# Substitutions in a nanobody against primosomal replication protein N

The target is primosomal replication protein N from Burkholderiaceae: MSNRLQLVASVIERDPVRYTPAGVPIVNCVLRHESEVVEAGVSRRVELTIPALAAGDISSKVAACGLGVHAHFDGFLARRHRNAKTLVFHITALQDIEKD

The starting nanobody (VHH), numbered sequentially along its chain: QVQLVETGGGLVQPGGSLRLSCTASGYFFEFYAMNWVRQAPGKGLEWLSGIDSDGGNTYYVDSVKGRFTISRDNAKNTLYLQMNSLQPDDTAVYFCARNNLLSDSPGDILYWGQGTQVTVSS

Predicted starting complex, target first:
Amino acid sequence: MSNRLQLVASVIERDPVRYTPAGVPIVNCVLRHESEVVEAGVSRRVELTIPALAAGDISSKVAACGLGVHAHFDGFLARRHRNAKTLVFHITALQDIEKD
Amino acid sequence: QVQLVETGGGLVQPGGSLRLSCTASGYFFEFYAMNWVRQAPGKGLEWLSGIDSDGGNTYYVDSVKGRFTISRDNAKNTLYLQMNSLQPDDTAVYFCARNNLLSDSPGDILYWGQGTQVTVSS
Repeated sequence: MSNRLQLVASVIERDPVRYTPAGVPIVNCVLRHESEVVEAGVSRRVELTIPALAAGDISSKVAACGLGVHAHFDGFLARRHRNAKTLVFHITALQDIEKD
Repeated sequence: QVQLVETGGGLVQPGGSLRLSCTASGYFFEFYAMNWVRQAPGKGLEWLSGIDSDGGNTYYVDSVKGRFTISRDNAKNTLYLQMNSLQPDDTAVYFCARNNLLSDSPGDILYWGQGTQVTVSS
């Protein structure tokens, strides 16, 4: 079963790096997305703010992002914990917005 | 910029009640666990209570359990502390405090408010 999400977004909040007990680096952040989409023949504005985290090697790339700078984020969605209502975007890759 | 502003403190007689409010701005309040911490005159900081980002779990130090109730209204960006059966030993400055993002651990606090004075005396 697939759980893959691609999102063009900017990092608007970012906490200092933290470490799991096993020493894995984690950067927690908040992603902001804005777009216009067509749904059922109707154009709508989409404004989305979602908490995110990057664990392992990708965390250094997320820590280095300029705040407010857009990038392509790849990852998956999961609940914060089993009974939480909050979804978290687990970042697995990011790429700069290509201009060419 | 993160701002936490506490209100609702004041002078109250022993056995009385107060409700503290903390209004948050400059961040997405609904993503963060929140805490109440107090500092009595001449003493260190004492963590009192915490609440998860969605309000699903609440936590209390034993000395206030049953007397104090933490709650939040994410639509209003506001944290509350209902304090009942207040005693002179509850006299302190009360601080609203925000955890690091996605942390539920008490004491994993990144930002503090300016505090509100609560005085319990006859």

All structures and outcomes here come from computation, and none is measured in an experiment.

Step 1. The starting nanobody is the first reference, the design to beat. What happens when its CDR3 receives N100E? Result: Predicted affinity decreases. A neutral amide gives way to a longer, negatively charged side chain. Neither the starting nanobody nor this variant can be placed reliably on the target, so no particular contact explains the loss. N100 stays.

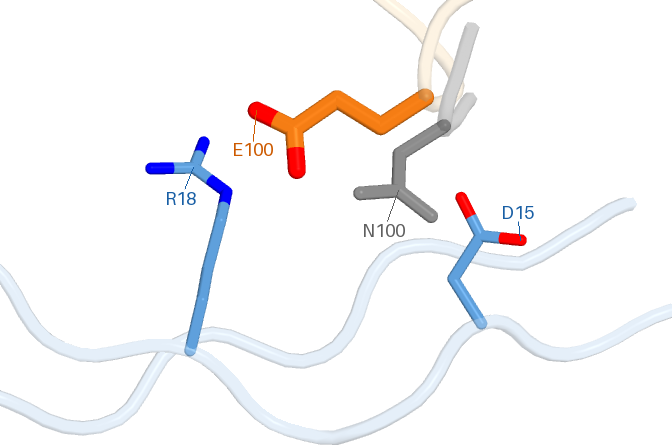
N100E with target D15 and R18, showing the old side chain in gray, the new one in orange and the target's residues in blue. Only one of the repeated predictions is pictured each time, with dashes for its possible hydrogen bonds; a bond that most other predictions lack is treated as absent in the text.

Step 2. How does F31L, in CDR1, compare with the reference? Result: Computed binding goes down, and F31 is kept. Leucine preserves the hydrophobic character but gives up the flat aromatic ring. Ring size or shape may matter here, although the binding geometry is uncertain for both designs.

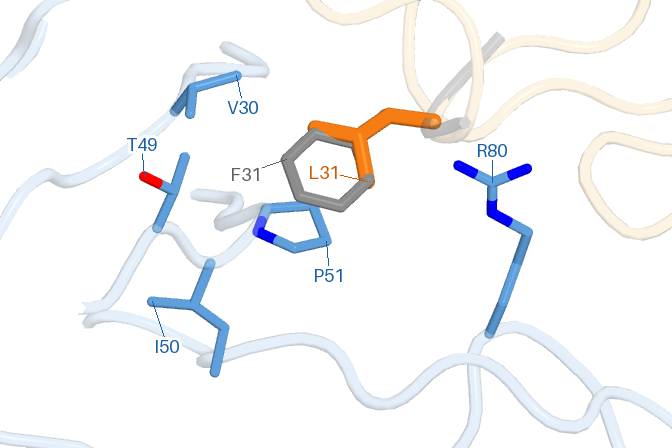
F31L with target V30, T49, I50, P51 and R80.

Step 3. What is the effect of F28W/Y32F/S53D/L101F, which spans all three CDRs? Result: The predicted effect is negative. The nanobody gains bulk at positions 28 and 101, loses a hydroxyl at 32 and acquires a negative charge at 53. Without a dependable model of the complex, the loss cannot be traced to any one of these, and the set is dropped.

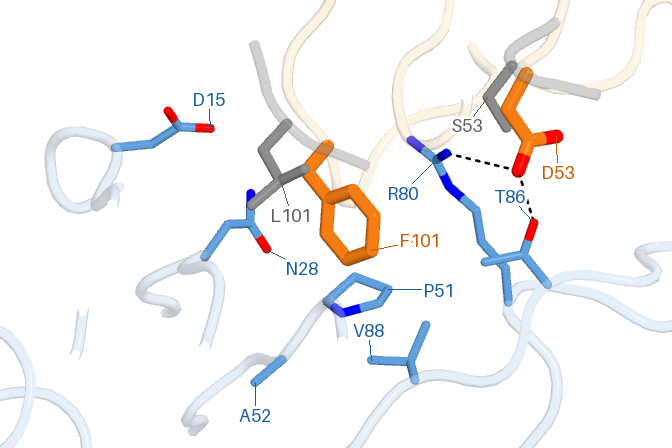
L101F and S53D with target D15, N28, P51, A52, R80, T86 and V88.

Step 4. Does G107D, in CDR3, raise or lower predicted affinity? Result: Predicted affinity is lower, so G107 remains. Glycine allows backbone conformations that other residues adopt with difficulty. Aspartate might restrict the loop or add an unwelcome charge, but the modelled placement is too uncertain to tell.

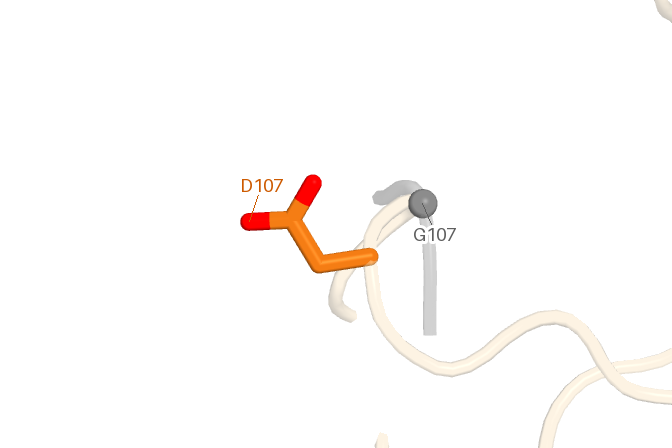
G107D with the old binder laid onto the new pose and no target residue near enough to draw.

Step 5. What follows from Y27F/L101H/L102R/D104N, in CDR1 and CDR3? Result: Predicted affinity decreases, and the reference stands. Two leucines in CDR3 become polar or charged, a nearby acid is neutralized, and CDR1 loses a hydroxyl. Losing hydrophobic surface is one possible cost, though there are no trustworthy contacts to confirm it.

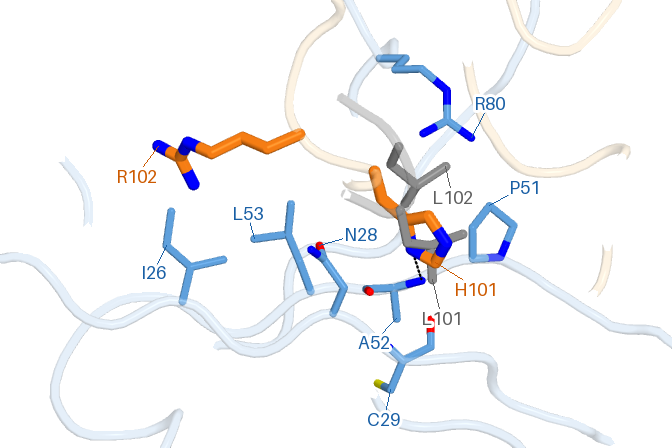
L101H and L102R with target I26, N28, C29, P51, A52, L53 and R80, the old binder overlaid on the new pose.

Step 6. How does the single CDR3 substitution L102F fare? Result: Computed binding goes down. Phenylalanine is hydrophobic like leucine, but larger and flatter, which suggests that hydrophobicity alone is not enough at this position. The binding mode remains unresolved, and L102 is retained.

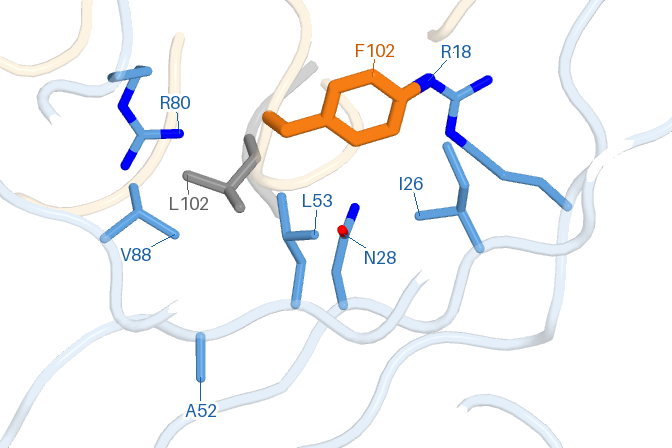
L102F with target R18, I26, N28, A52, L53, R80 and V88.

Step 7. What does G26N do at the beginning of CDR1? Result: Predicted affinity is essentially unchanged. Adding a small polar side chain neither settles the nanobody on the target nor carries an evident cost. The reference keeps G26.

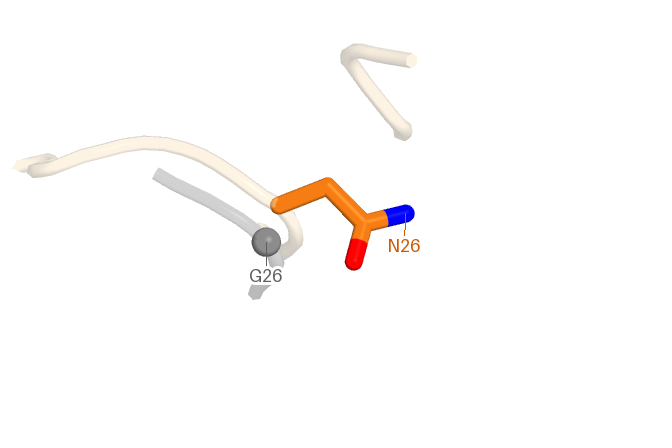
G26N, with no target residue close enough to be shown.

Step 8. Which way does Y27N/F28I/N100D/L101H move computed binding? Result: It goes down, and none of these substitutions is kept. CDR1 loses two aromatic rings, while CDR3 gains an acid and trades a leucine for histidine. The loops become more polar overall, but no reliable interface shows which change matters.

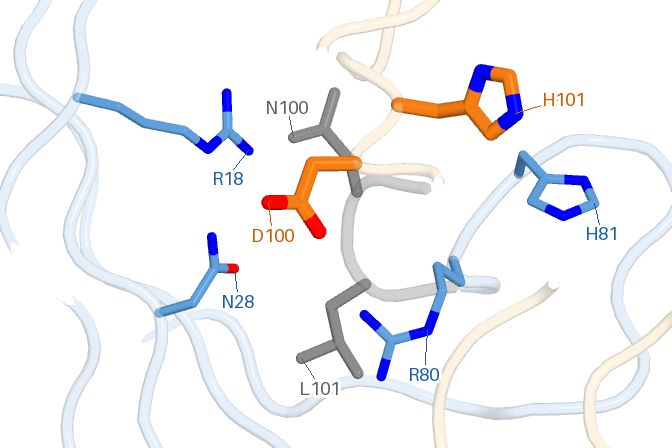
L101H and N100D with target R18, N28, R80 and H81, the old binder superimposed on the new pose.

Step 9. What is the consequence of D52N, in CDR2? Result: The predicted effect is neutral, and D52 stays. Asparagine has nearly the shape of aspartate without its charge. That charge seems to matter little in this background, where neither version has a well-defined position on the target.

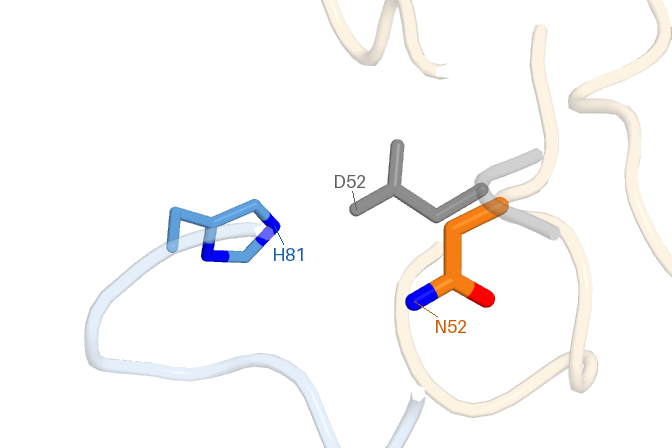
D52N with target H81.

Step 10. How does the nanobody respond to Y27V/F28P/L101F/L102D? Result: Predicted affinity is lower than that of the reference. Proline constrains the CDR1 backbone as two aromatic rings disappear, and CDR3 exchanges its leucines for a ring and an acid. Any of these could be costly, and the uncertain structures do not separate them. The set is discarded.

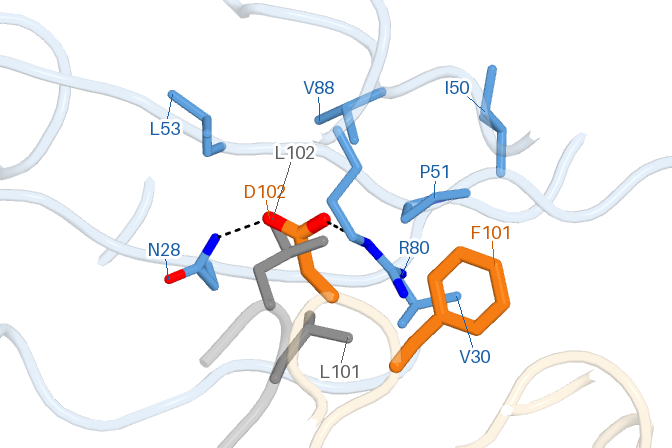
L102D and L101F with target N28, V30, I50, P51, L53, R80 and V88.

Step 11. What happens with F31W, which enlarges an aromatic side chain in CDR1? Result: Predicted affinity decreases, so F31 is kept. No dependable contacts account for this. Since the smaller leucine and the larger tryptophan both fall short, a reasonable inference is that the position prefers the size and shape of phenylalanine.

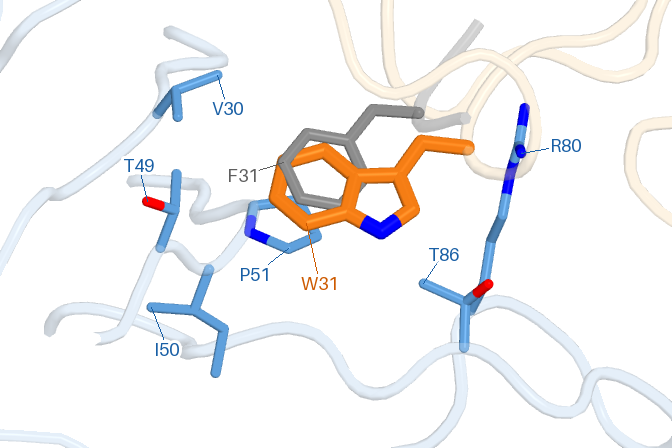
F31W with target V30, T49, I50, P51, R80 and T86.

Step 12. What does G26N/F31P/R98K/L102V do across CDR1 and CDR3? Result: The predicted effect is negative, and the reference is unchanged. G26N alone is neutral in step 7, which points tentatively to the others: a proline in place of an aromatic ring, a different basic residue and a shorter hydrophobic one. The complex is too poorly defined to narrow this further.

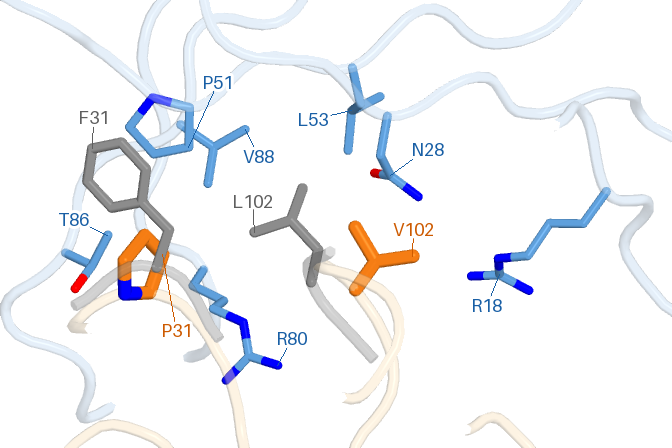
L102V and F31P with target R18, N28, P51, L53, R80, T86 and V88.

Step 13. How does L110R, near the end of CDR3, affect the prediction? Result: Computed binding stays about level. The reference has no reliable placement, whereas the variant's R110 rests against target P16, as the long hydrocarbon stem of arginine allows. This contact brings no clear advantage, and L110 remains.

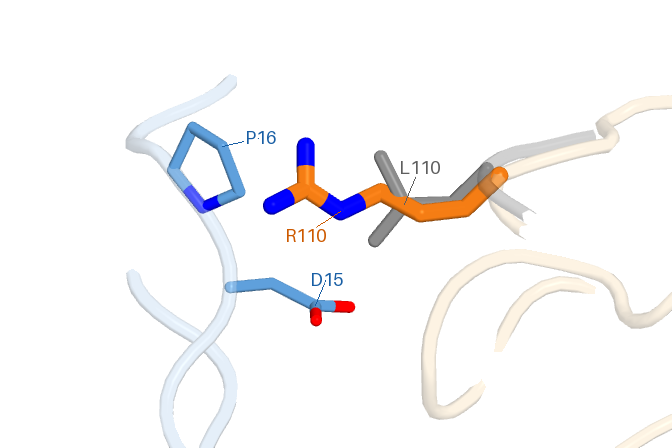
L110R with target D15 and P16.

Step 14. What is the outcome of F31V/Y32E/S53R/L101I, spread over the three CDRs? Result: Predicted affinity is lower, and the set is not adopted. Neighbouring rings in CDR1 become a small branched residue and an acid, CDR2 gains a positive charge, and a CDR3 leucine becomes its isomer. The loss is consistent with the earlier replacements of F31, but no credible contacts establish the cause.

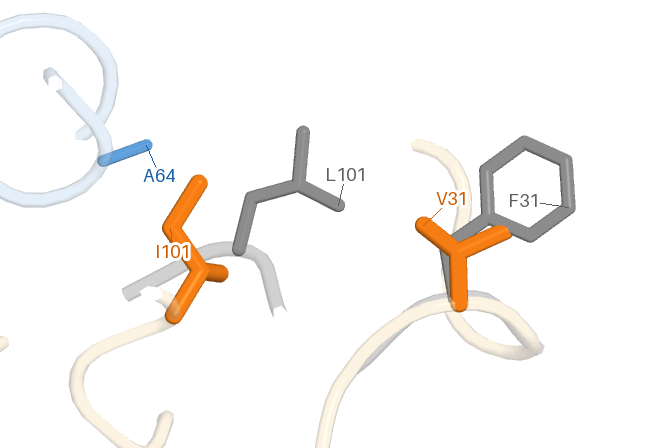
L101I and F31V with target A64, the old binder laid over the new pose.

Step 15. What happens when CDR3 receives N100F? Result: Predicted affinity increases greatly, and this variant becomes the reference. Where the N100 design has no settled placement, F100 now lies against target R18. An aromatic face can cover either the hydrocarbon stem or the flat charged group of an arginine, which may help anchor the loop. Glutamate at this position lowers predicted affinity in step 1, so a nonpolar ring appears to serve better here than a complementary charge.

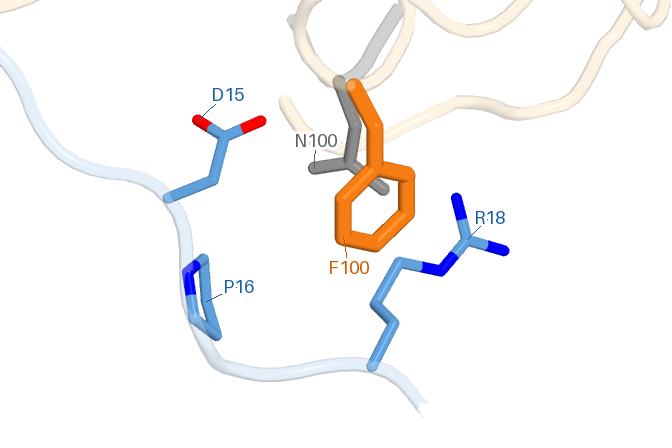
N100F with target D15, P16 and R18.

Step 16. With F100 in place, what is the effect of F28V/D54E/S103M/L110A? Result: Computed binding goes up, and all four substitutions enter the reference. In CDR1, V28 gives up the phenylalanine's contacts with target I12 and T49 but keeps the backbone hydrogen bond to target E13. In CDR2, D54 only grazes target K85, whereas E54 lies against it, hydrogen bonds to the backbone of target K85 and T86, and also bonds to the T86 side chain. The extra methylene of glutamate plausibly brings its carboxylate within reach. In CDR3, M103 trades the serine's backbone hydrogen bond to target R80 for contact with target R18, while the nanobody's F100 loses its own contact with that arginine. A110 makes no lasting contact where leucine brushes target D15 and P16. The new bonds of E54 are an attractive explanation, but its contribution is not isolated.

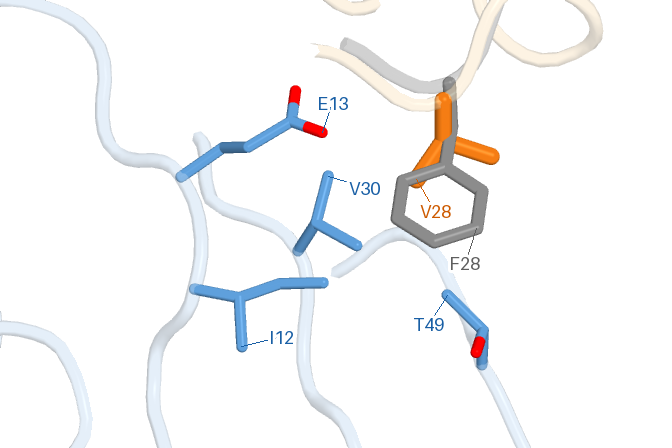
F28V with target I12, E13, V30 and T49.

Step 17. How does F31A/F100Y/L102Q/M103Q compare with this reference? Result: Predicted affinity decreases sharply, and the set is rejected. In the reference, F31 sits against target V30, T49, I50 and P51, F100 against target D15 and P16, and M103 against target R18. L102 nestles among target N28, L53, R80 and V88, with a backbone hydrogen bond to R80. The variant can no longer be placed with confidence. Alanine removes the ring at 31 and the other substitutions all add polarity, so weakened hydrophobic packing is a likely cause, though the share of each is unknown.

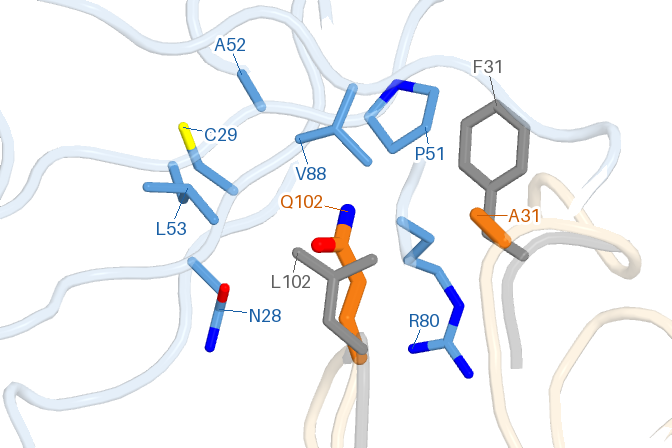
L102Q and F31A with target N28, C29, P51, A52, L53, R80 and V88.

Step 18. What does M103S, a return to the starting residue at this CDR3 position, do on its own? Result: The predicted effect is positive, and the substitution is kept. M103 presses against target R18, whereas S103 only skims target R18 and R80. Meanwhile, the nanobody's F100 leaves target D15 and regains its contact with R18. This suggests that methionine competes with the ring for the same arginine and that a small residue leaves it room. It also implies that the gain in step 16 comes from the other three substitutions as a group.

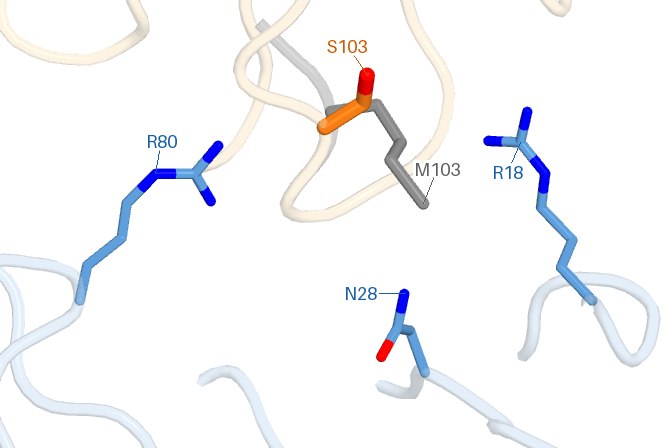
M103S with target R18, N28 and R80.

The best design overall carries F28V/D54E/N100F/L110A, with a confidently modelled interface and far higher predicted affinity than the start: QVQLVETGGGLVQPGGSLRLSCTASGYVFEFYAMNWVRQAPGKGLEWLSGIDSEGGNTYYVDSVKGRFTISRDNAKNTLYLQMNSLQPDDTAVYFCARNFLLSDSPGDIAYWGQGTQVTVSS

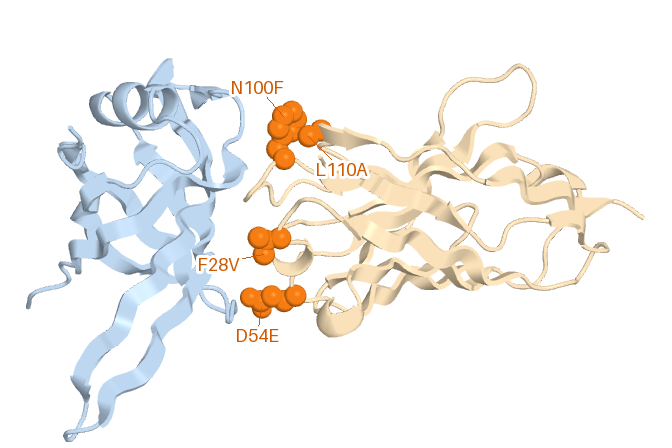
The whole final complex, with the target in pale blue, the binder in pale orange and the side chains that differ from the start as orange spheres.

Against this target, the predictions favor a binder that lays well-fitted hydrophobic side chains across the target's strands. The clearest preference is for phenylalanine at binder position 100, against target R18. Binder F31 covers target V30, T49, I50 and P51, and binder L102 fits among target N28, L53, R80 and V88. Binder L101 lies along target N28, C29 and V30 and forms backbone hydrogen bonds to target D15 and N28, although its side chain is never varied alone.

Polar contacts complete the modelled interface. Binder D104 and D108 form salt bridges with target R80 and R18, respectively, and binder E54 hydrogen bonds to the target loop at K85 and T86, so acidic side chains appear to suit these positions. Target E13 hydrogen bonds with binder Y32 and makes a backbone hydrogen bond with position 28, where valine suffices. Serine is favored over methionine at binder position 103, and alanine is tolerated at 110.

The predictions argue against glutamate at binder position 100, leucine or tryptophan at 31, and phenylalanine at 102, though these comparisons come from designs of uncertain placement. They also disfavor stripping the ring from 31 while making CDR3 more polar, and adding a long side chain at 103 that may displace F100 from target R18.